# Fitting an antibody to an aromatic patch on a protein adenylyltransferase

How can a binder cover a greasy patch while also accommodating the charges around it? The site on this protein adenylyltransferase posed that problem: a helix displayed phenylalanines and a leucine beside several glutamates, while neighbouring loops offered a histidine, a lysine and polar backbone groups.

Target sequence: MKTLNKMKAQLEMLKPLLKEKFEVETIGVFGSYSRGEQTKKSDVDVLVVFSEDAHVGFFKFLELEEFLSQKIGVKVDLVTKDALKPMLKERILKEIVYA

The starting binder, an antibody Fv: VH: DVQLQESGPGLVKPSQSLSLTCSVTGYSITDIGVWSWIRQFPGNKLEWMGYIYSDGRTFFNPSLKSRFSITRDTSKNQFFLKLNSVTTEDTATYYCTRTEYEDPPEVFWGQGTSVTVSS VL: DIQLTQTTSSLSASLGDRVTISCRASQDIYNFLNWYQQKPDGTVKLLIYYASNLASGVPSRFTASGSGRDYSLAISNLEQEDIATYFCQQHYSALLTFGGGTKLEIK

Computed backbone of the complex, before any changes:
């Protein structure tokens, strides 16, 4: 079972490429992996924030999600900060572990 | 060589369900990509109907809502369209497609299959 | 919904001509736009991705440009094989939409 610390280290190594290729400014892990509650079948919840003036289209977003899944070795459920429901946003931002 | 081939009935009666099969060769439907159904009405208008991801997640055009679904059989390398409660407005040529969105992207279309909804 | 408008539904030109096909979006789509060619026999292939990039195997006489809401496809040195209907398609939104198509005929 992959750990949060291992995922964080992998994301840290990827950050320069993520910024260059996908305009990613900030990336973090939340959900079951950040709370240590994951199972062998758990997807990892990942939040991204793109550069202020970036516009990332649907297919590019899917490309990023698949790229992260391949690199981390666990299926990634990728979300943006704007896609978070207001009720969940505060909880997620408290538990998130940034790379 | 990636090939997609649509198959199914060419004639369906109103109020029945339309079922189509997309058979894929040259790629596994679990490989990277997005697998879609697109239809072309008389008069050439194209409508994206929905897609299924390599991991099995789906997203459908809201205009089709509960009438439309996509399923797959990974052992046969096929994905399927089901459209319930058809009307004559569902008469179209149906295409299955694969979008590979990694740079450079590739988009593969099947040959299309004609479906007429008529009494 | 992002609507794509191809105001010219049919276009007639001579061999060797240069033609331009337009596509206007109902909002900015930030170059997330593809162009497709549909031959008379119904076969469809990708011509242009990301507003301006030639897809694999597409002749260099096809070019495309645009930004914001306004996009265009140009075909130089028109050949008989270019008889087709040309569609734009946006993929900025997950709800993918197509233009109405422009049918090109050679006179």
């Amino acid at each position: 079972m992959k750990t949060l610390n291992k995922m964080k280290a992998q994301l840290e190594m990827l950050k320069p490429l993520l910024k260059e290729k996908f305009e990613v400014e900030t990336i973090g892990v939340f959900g079951s992996y950040s709370r240590g509650e994951q199972t062998k079948k758990s997807d990892v919840d990942v939040l991204v924030v793109f550069s202020e003036d970036a516009h990332v289209g649907f297919f590019k977003f899917l490309e990023l999600e698949e790229f992260l899944s391949q690199k981390i070795g666990v299926k990634v459920d990728l979300v943006t900060k704007d896609a978070l429901k207001p009720m969940l946003k505060e909880r997620i931002l408290k538990e998130i572990v940034y790379a | 060589d990636v090939q997609l081939q649509e198959s199914g009935p060419g004639l369906v009666k109103p109020s029945q369900s339309l079922s189509l099969t997309c058979s894929v060769t040259g790629y596994s439907i679990t490989d990277i990509g997005v697998w879609s159904w697109i239809r072309q009405f008389p008069g050439n208008k194209l409508e994206w109907m929905g897609y299924i991801y390599s991991d099995g997640r789906t997203f459908f055009n809201p205009s089709l809502k509960s009438r439309f679904s996509i399923t797959r059989d990974t052992s046969k390398n096929q994905f399927f369209l089901k459209l319930n409660s058809v009307t004559t407005e569902d008469t179209a040529t149906y295409y299955c497609t694969r979008t590979e969105y990694e740079d450079p992207p590739e988009v593969f279309w099947g040959q299309g299959t004609s479906v007429t909804v008529s009494s | 919904d992002i609507q794509l408008t191809q105001t010219t539904s049919s276009l007639s030109a001579s061999l060797g001509d240069r033609v331009t096909i337009s596509c206007r979006a109902s909002q900015d789509i930030y170059n997330f736009l593809n162009w497709y060619q549909q031959k008379p026999d119904g076969t469809v292939k990708l011509l242009i991705y990301y507003a301006s990039n030639l897809a694999s195997g597409v002749p260099s006489r096809f070019t495309a440009s645009g930004s914001g809401r306004d996009y265009s496809l140009a075909i130089s040195n028109l050949e008989q094989e270019d008889i087709a209907t040309y569609f734009c398609q946006q993929h900025y939104s997950a709800l993918l939409t197509f233009g109405g198509g422009t049918k090109l005929e050679i006179k």

Both the structures and the outcomes described here were computed, and nothing was measured at the bench. Binder residues are labelled heavy or light, and all others belong to the target. Numbering runs sequentially along each chain and follows no antibody scheme. A script made each mutant from the best design so far, called the reference.

## 1. Light Y30L and light L96A

In the starting design, light Y30 rested against target H55, and light L96 against F59. With both side chains made smaller, the mutant was expected to be a much weaker binder.

It could not be placed reliably on the target. Lost packing surface was a plausible cause, although the effects of the edits could not be separated.

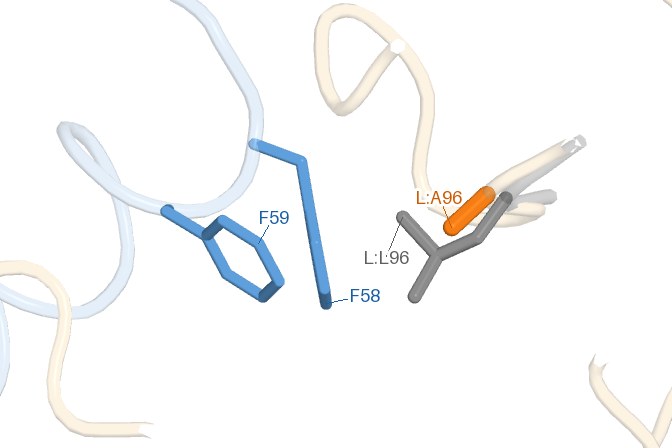
Light L96A, overlaid on the earlier pose, with the old side chain in gray, the new one in orange and target F58 and F59 in blue. These views use one predicted model apiece and draw its polar contacts as dashes; the text goes by what most predictions agree on, which may be fewer bonds.

## 2. Light F32Y

Light F32 lay along target H55, V56 and G57, and this edit added a hydroxyl to its ring. The result was expected to be a stronger binder and became the reference.

Light Y32 kept that packing and formed hydrogen bonds to the backbone of H55 and G57. The gain probably came from satisfying polar groups in the loop without giving up the ring's fit.

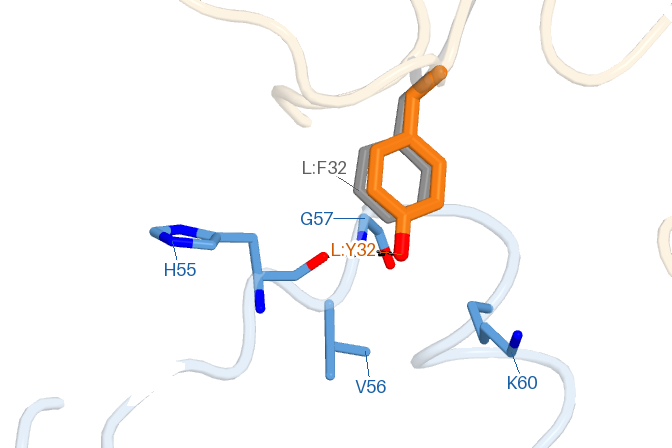
Light F32Y beside target H55, V56, G57 and K60.

## 3. Heavy V34L and heavy P104L

Heavy V34 only grazed target L62, and heavy P104 had no consistent contact. Leucine at both positions was predicted to make a stronger binder, so both edits joined light F32Y in the reference.

Heavy L34 reached F58 and L62, while heavy L104 still had no steady partner. Heavy E102 gained a hydrogen bond to Q70, and heavy P105 settled against F59. In exchange, heavy Y53 left L62, heavy Y101 left F59, and heavy R57 lost its salt bridge with E65. Better filling of the hydrophobic patch was a likely reason, but neither edit was tested alone.

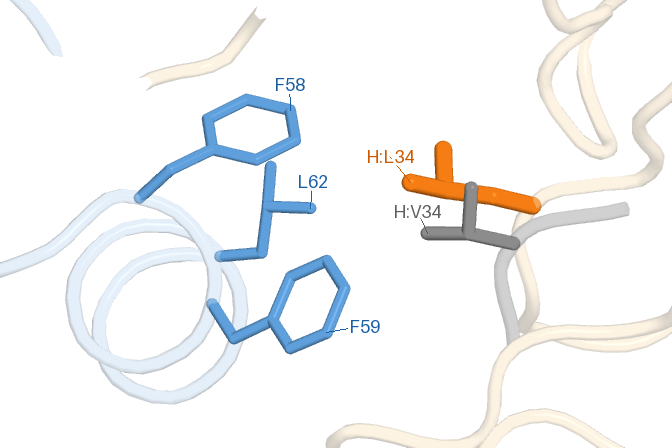
Heavy V34L with target F58, F59 and L62.

## 4. Heavy Y101H and light Y92F

Heavy Y101 touched target L62, while light Y92 lay against H55 and G57 and made a backbone hydrogen bond with F58. Replacing both tyrosines gave what was expected to be a far weaker binder.

Heavy H101 met E63 instead, and light F92 lost H55 while keeping its other contacts. Heavy L34 also came away from F58 and L62. These modest substitutions seemed to loosen the hydrophobic centre, though either could have been responsible.

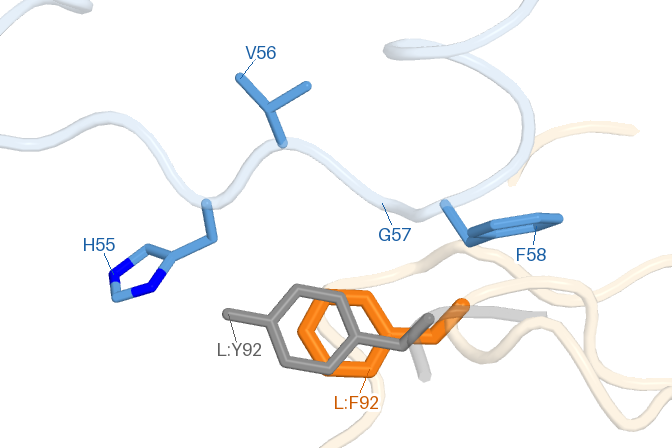
Light Y92F alongside target H55, V56, G57 and F58.

## 5. Light Y30E and light S93L

Light Y30 leaned on target H55, and light S93 just brushed F58. The prediction for this pair of edits was a much weaker binder.

No dependable bound arrangement emerged. Trading an aromatic ring for a carboxylate may have been costly, as may the added bulk near F58.

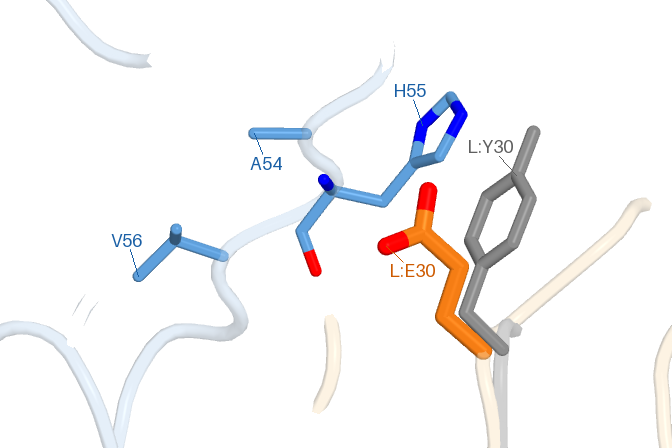
Light Y30E, superimposed on the earlier pose, near target A54, H55 and V56.

## 6. Heavy I32K and light Y50R

Heavy I32 contacted target E66, while light Y50 sat at the fringe of K60 and E63. Both edits introduced positive charge, and the mutant was expected to be a far weaker binder.

Its position on the target was too uncertain for contacts to explain the result. Nearby glutamates were evidently no guarantee that added positive charge would help.

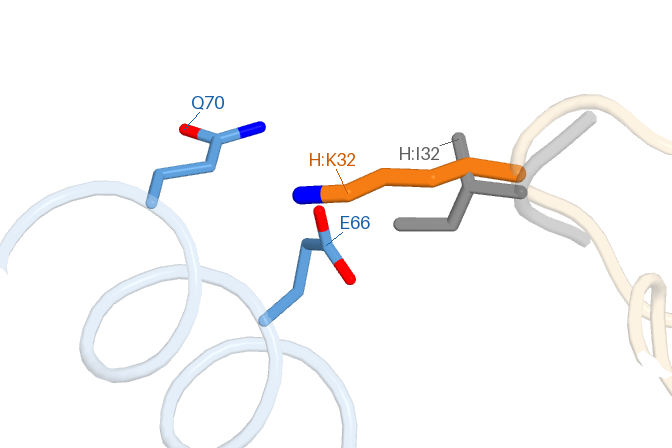
Heavy I32K, laid onto the earlier pose, with target E66 and Q70.

## 7. Heavy I32K

Here the only change was lysine in place of heavy I32, the neighbour of target E66. This alone was enough to predict a much weaker binder.

Heavy K32 still touched E66 but formed no salt bridge. Heavy L34 lost F58, heavy P105 lost F59, and heavy E102 lost its bond to Q70. A branched hydrophobic residue may have supported the surrounding loops better than a flexible, charged one.

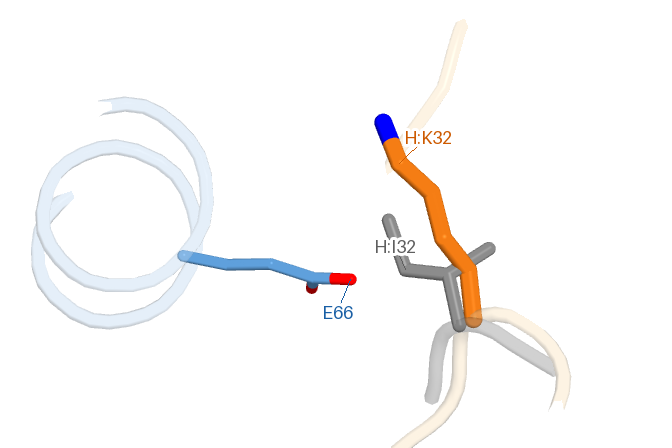
Heavy I32K beside target E66, with the old binder laid onto the new pose.

## 8. Heavy T99I and light H91F

Heavy T99 and light H91 both bordered target F59, and the backbone of light H91 bonded to that of F58. Made more hydrophobic at both positions, the antibody was expected to be a weaker binder.

Both new residues touched F59, but the backbone hydrogen bond disappeared, and heavy L34 and heavy Y51 lost F58. The larger side chains probably crowded an already occupied pocket.

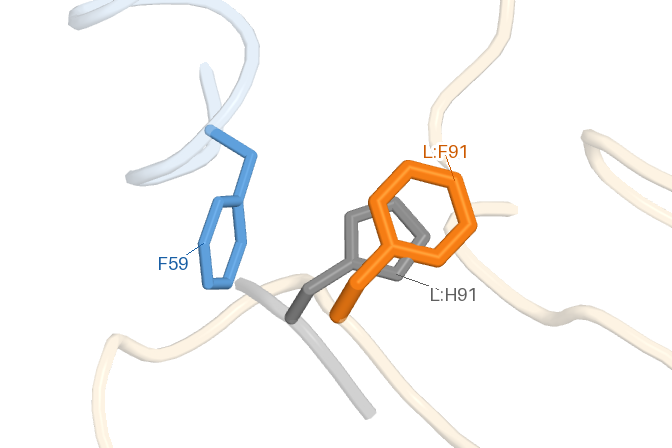
Light H91F next to target F59.

## 9. Light L96R

This edit put arginine where light L96 had pressed against target F59. A far weaker binder was expected.

The complex could not be modelled with confidence. Burying a charge strips away its water, a cost that probably went unrepaid in this hydrophobic spot.

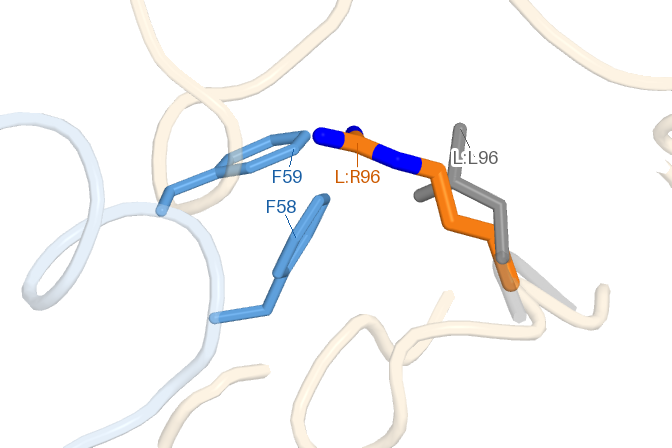
Light L96R, overlaid on the earlier pose, near target F58 and F59.

## 10. Heavy D55E and heavy P105L

Heavy D55 lay against target K75 and formed a salt bridge with it, while heavy P105 touched F59. With both enlarged, the mutant was predicted to be a much weaker binder.

There was no trustworthy structure to inspect. Glutamate kept the charge but changed its reach, and leucine removed proline's restraint on the loop, so either might have upset the geometry.

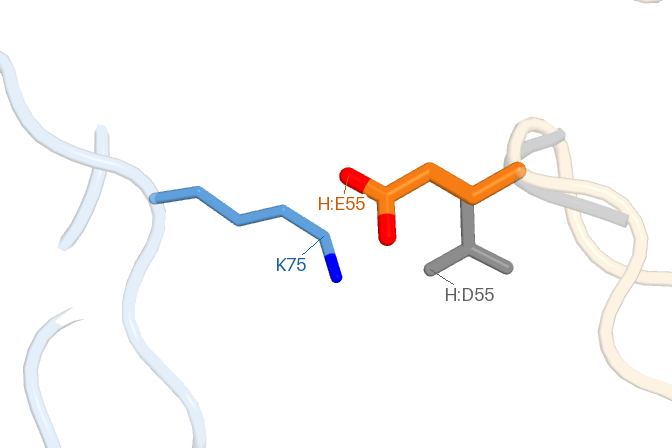
Heavy D55E, placed on the earlier pose, beside target K75.

## 11. Light H91Y and light Y92H

Both original residues made backbone hydrogen bonds with target F58; light H91 also touched F59, and light Y92 touched H55 and G57. Swapping their side chains was expected to yield a far weaker binder.

The binding position was unresolved. Backbone bonds depend on side chains fitting around them, and a larger ring at light position 91 may have interfered, as suspected in mutant 8.

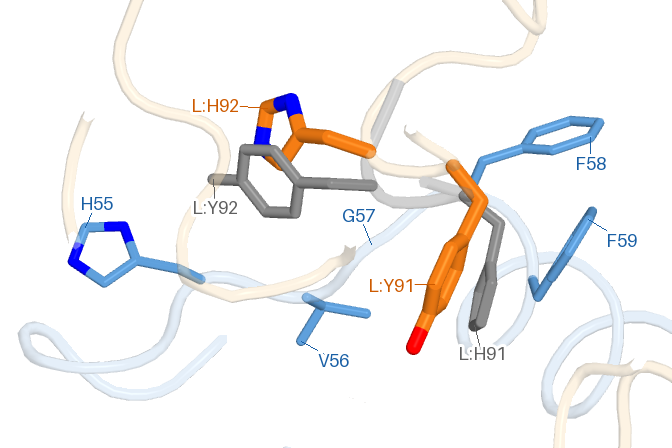
Light H91Y and light Y92H with the target stretch from H55 to F59.

## 12. Light A94F

The methyl group of light A94 rested on target F58, and the edit added a phenyl ring to it. This mutant was expected to be a weaker binder.

Light F94 still touched F58, so the contacts did not explain the decline. The position may simply have suited a small residue.

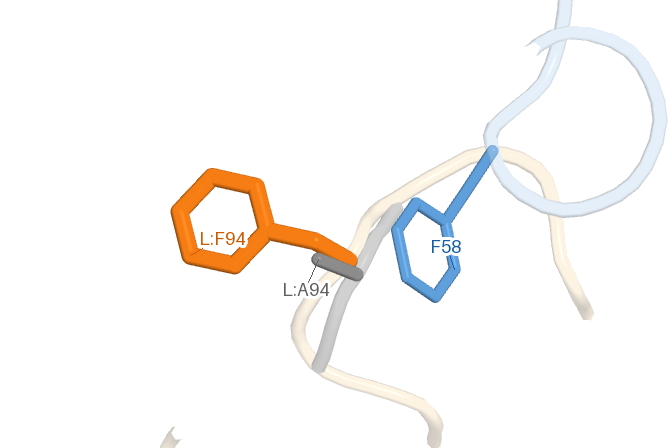
Light A94F beside target F58.

## 13. Light Y30S

Serine replaced light Y30, whose ring had lain against target H55. The computed outcome was a much weaker binder.

Light S30 kept contact with H55 and even hydrogen-bonded to it, while heavy R57 regained its salt bridge with E65. These gains apparently could not replace the broad surface of tyrosine.

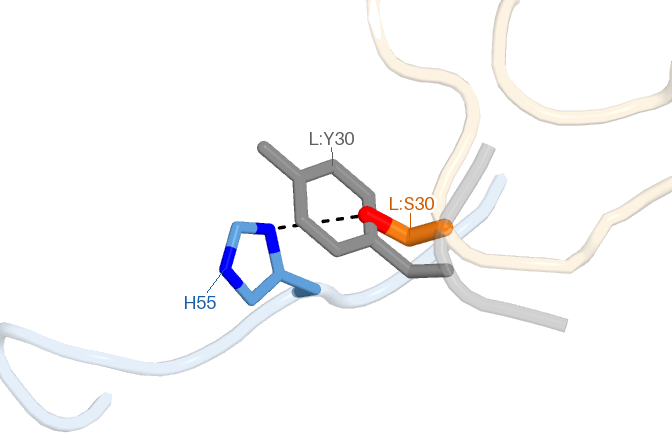
Light Y30S next to target H55.

## 14. Heavy P105A

Heavy P105, which sat against target F59, was changed to alanine. Without the proline, the antibody was expected to be a far weaker binder.

Heavy A105 made no lasting contact, and the antibody shifted on the target. Heavy L34 moved from F58 and L62 to F59, and heavy I32 lost E66. Proline probably supplied both packing and loop shape, which would also fit mutant 10.

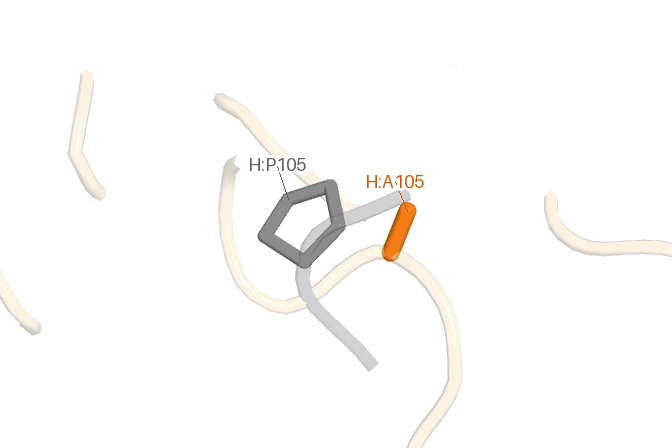
Heavy P105A, with the old binder laid onto the new pose and no target residue near enough to draw.

## 15. Heavy I32L and heavy E102L

Both original residues touched target E66. Heavy E102 also hydrogen-bonded to Q70, while holding its negative charge close to that of E66. The mutant was expected to bind about as well as the reference, which was retained.

Both leucines contacted E66. Relief of charge repulsion may have offset the lost hydrogen bond, while heavy L32 preserved the hydrophobic character that lysine had removed.

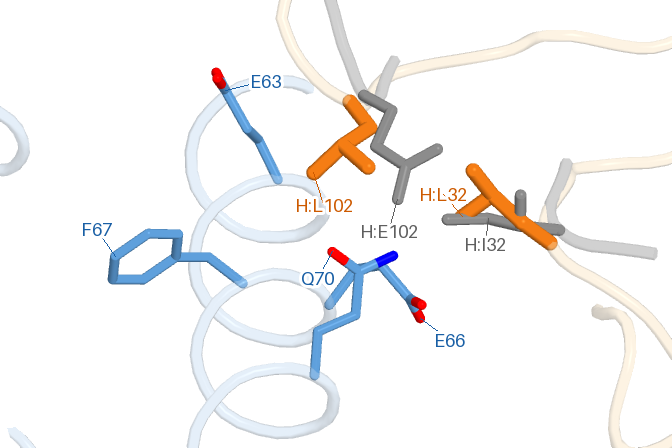
Heavy I32L and heavy E102L with target E63, E66, F67 and Q70.

## 16. Heavy R57Y and light A94N

Heavy R57 stood near the like charge of target K75, and light A94 touched F58. Together, the edits were predicted to produce a much weaker binder.

Heavy Y57 found no steady partner, and light N94 stayed against F58. The antibody shifted, separating heavy P105 from F59 and breaking the bond from heavy E102 to Q70. A larger, polar group beside F58 may have been unfavorable, but its effect was not isolated.

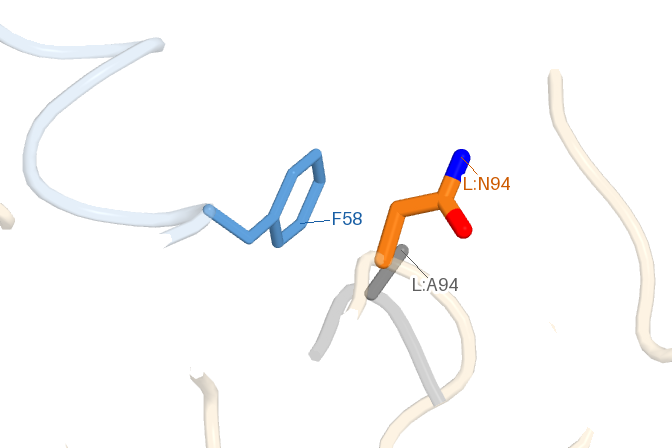
Light A94N beside target F58.

## 17. Light Y30N

This edit offered target H55 an amide in place of the ring of light Y30. The mutant was expected to be a far weaker binder.

Light N30 touched H55 and bonded to its backbone, but light Y32 lost both its hydrogen bond and its packing there. Together with the leucine, glutamate and serine mutants, this suggested a need for a large aromatic side chain.

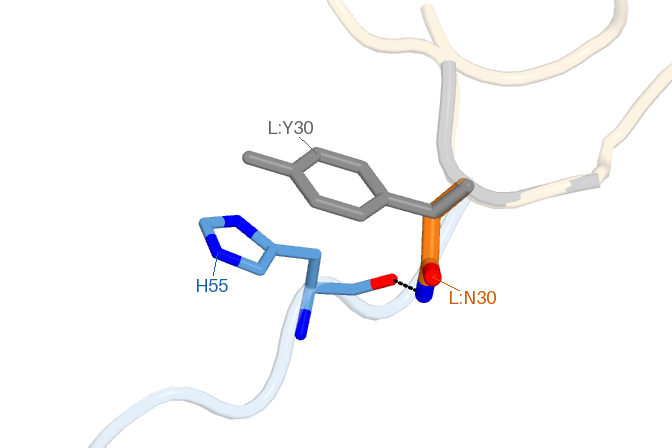
Light Y30N with target H55.

## 18. Heavy L34S

Heavy L34 spanned target F58 and L62. Shortening it to serine gave what was expected to be a much weaker binder.

Heavy S34 had no stable contact, and the links from heavy D55 to K75 and heavy E102 to Q70 lost their salt bridge and hydrogen bond, respectively. New salt bridges from heavy R57 to E65 and D77 did not compensate. Serine, like the original valine, probably lacked the reach to cover this patch.

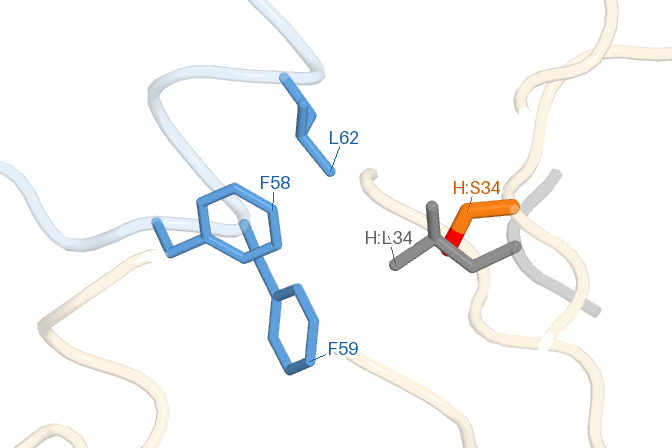
Heavy L34S with target F58, F59 and L62.

## What the predictions favored

The best design was mutant 3, carrying light F32Y, heavy V34L and heavy P104L. It was expected to be a far stronger binder than the starting antibody, with moderate confidence in its modelled interface.

Final sequence: VH: DVQLQESGPGLVKPSQSLSLTCSVTGYSITDIGLWSWIRQFPGNKLEWMGYIYSDGRTFFNPSLKSRFSITRDTSKNQFFLKLNSVTTEDTATYYCTRTEYEDLPEVFWGQGTSVTVSS VL: DIQLTQTTSSLSASLGDRVTISCRASQDIYNYLNWYQQKPDGTVKLLIYYASNLASGVPSRFTASGSGRDYSLAISNLEQEDIATYFCQQHYSALLTFGGGTKLEIK

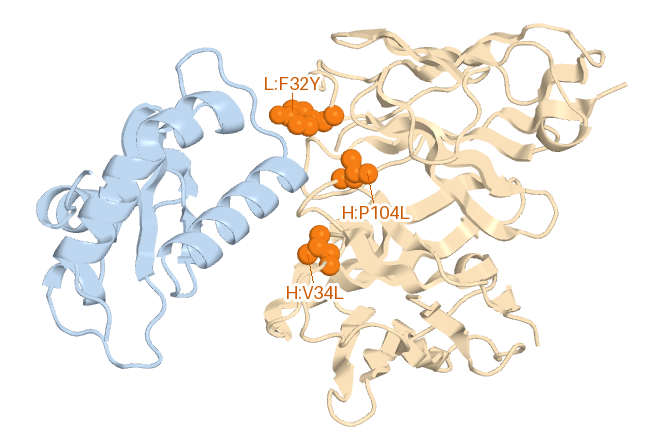
The whole final complex, with the target in pale blue, the binder in pale orange and side chains changed from the start as orange spheres.

The predictions favored a close, uncharged enclosure for target F58, F59 and L62. Leucine suited heavy position 34 and light position 96, proline suited heavy position 105, and a small alanine suited light position 94. Heavy Y51, heavy T99 and heavy Y101 completed the enclosure.

Along the target loop from H55 to G57, they favored aromatic surface from light Y30 and light Y92, and a tyrosine at light position 32 that could also bond to the backbone. Light H91 and light Y92 held the backbone of F58. At the rim, heavy D55 paired with K75, and a branched hydrophobic residue at heavy position 32 was preferred to lysine, even beside E66.

The predictions argued against adding charge beside F59, enlarging residues that already fitted around the phenylalanines, and exchanging broad packing surfaces for small polar groups. An extra hydrogen bond or salt bridge was a poor guide by itself: the bridge from heavy R57 to E65 returned in several mutants expected to bind much more weakly.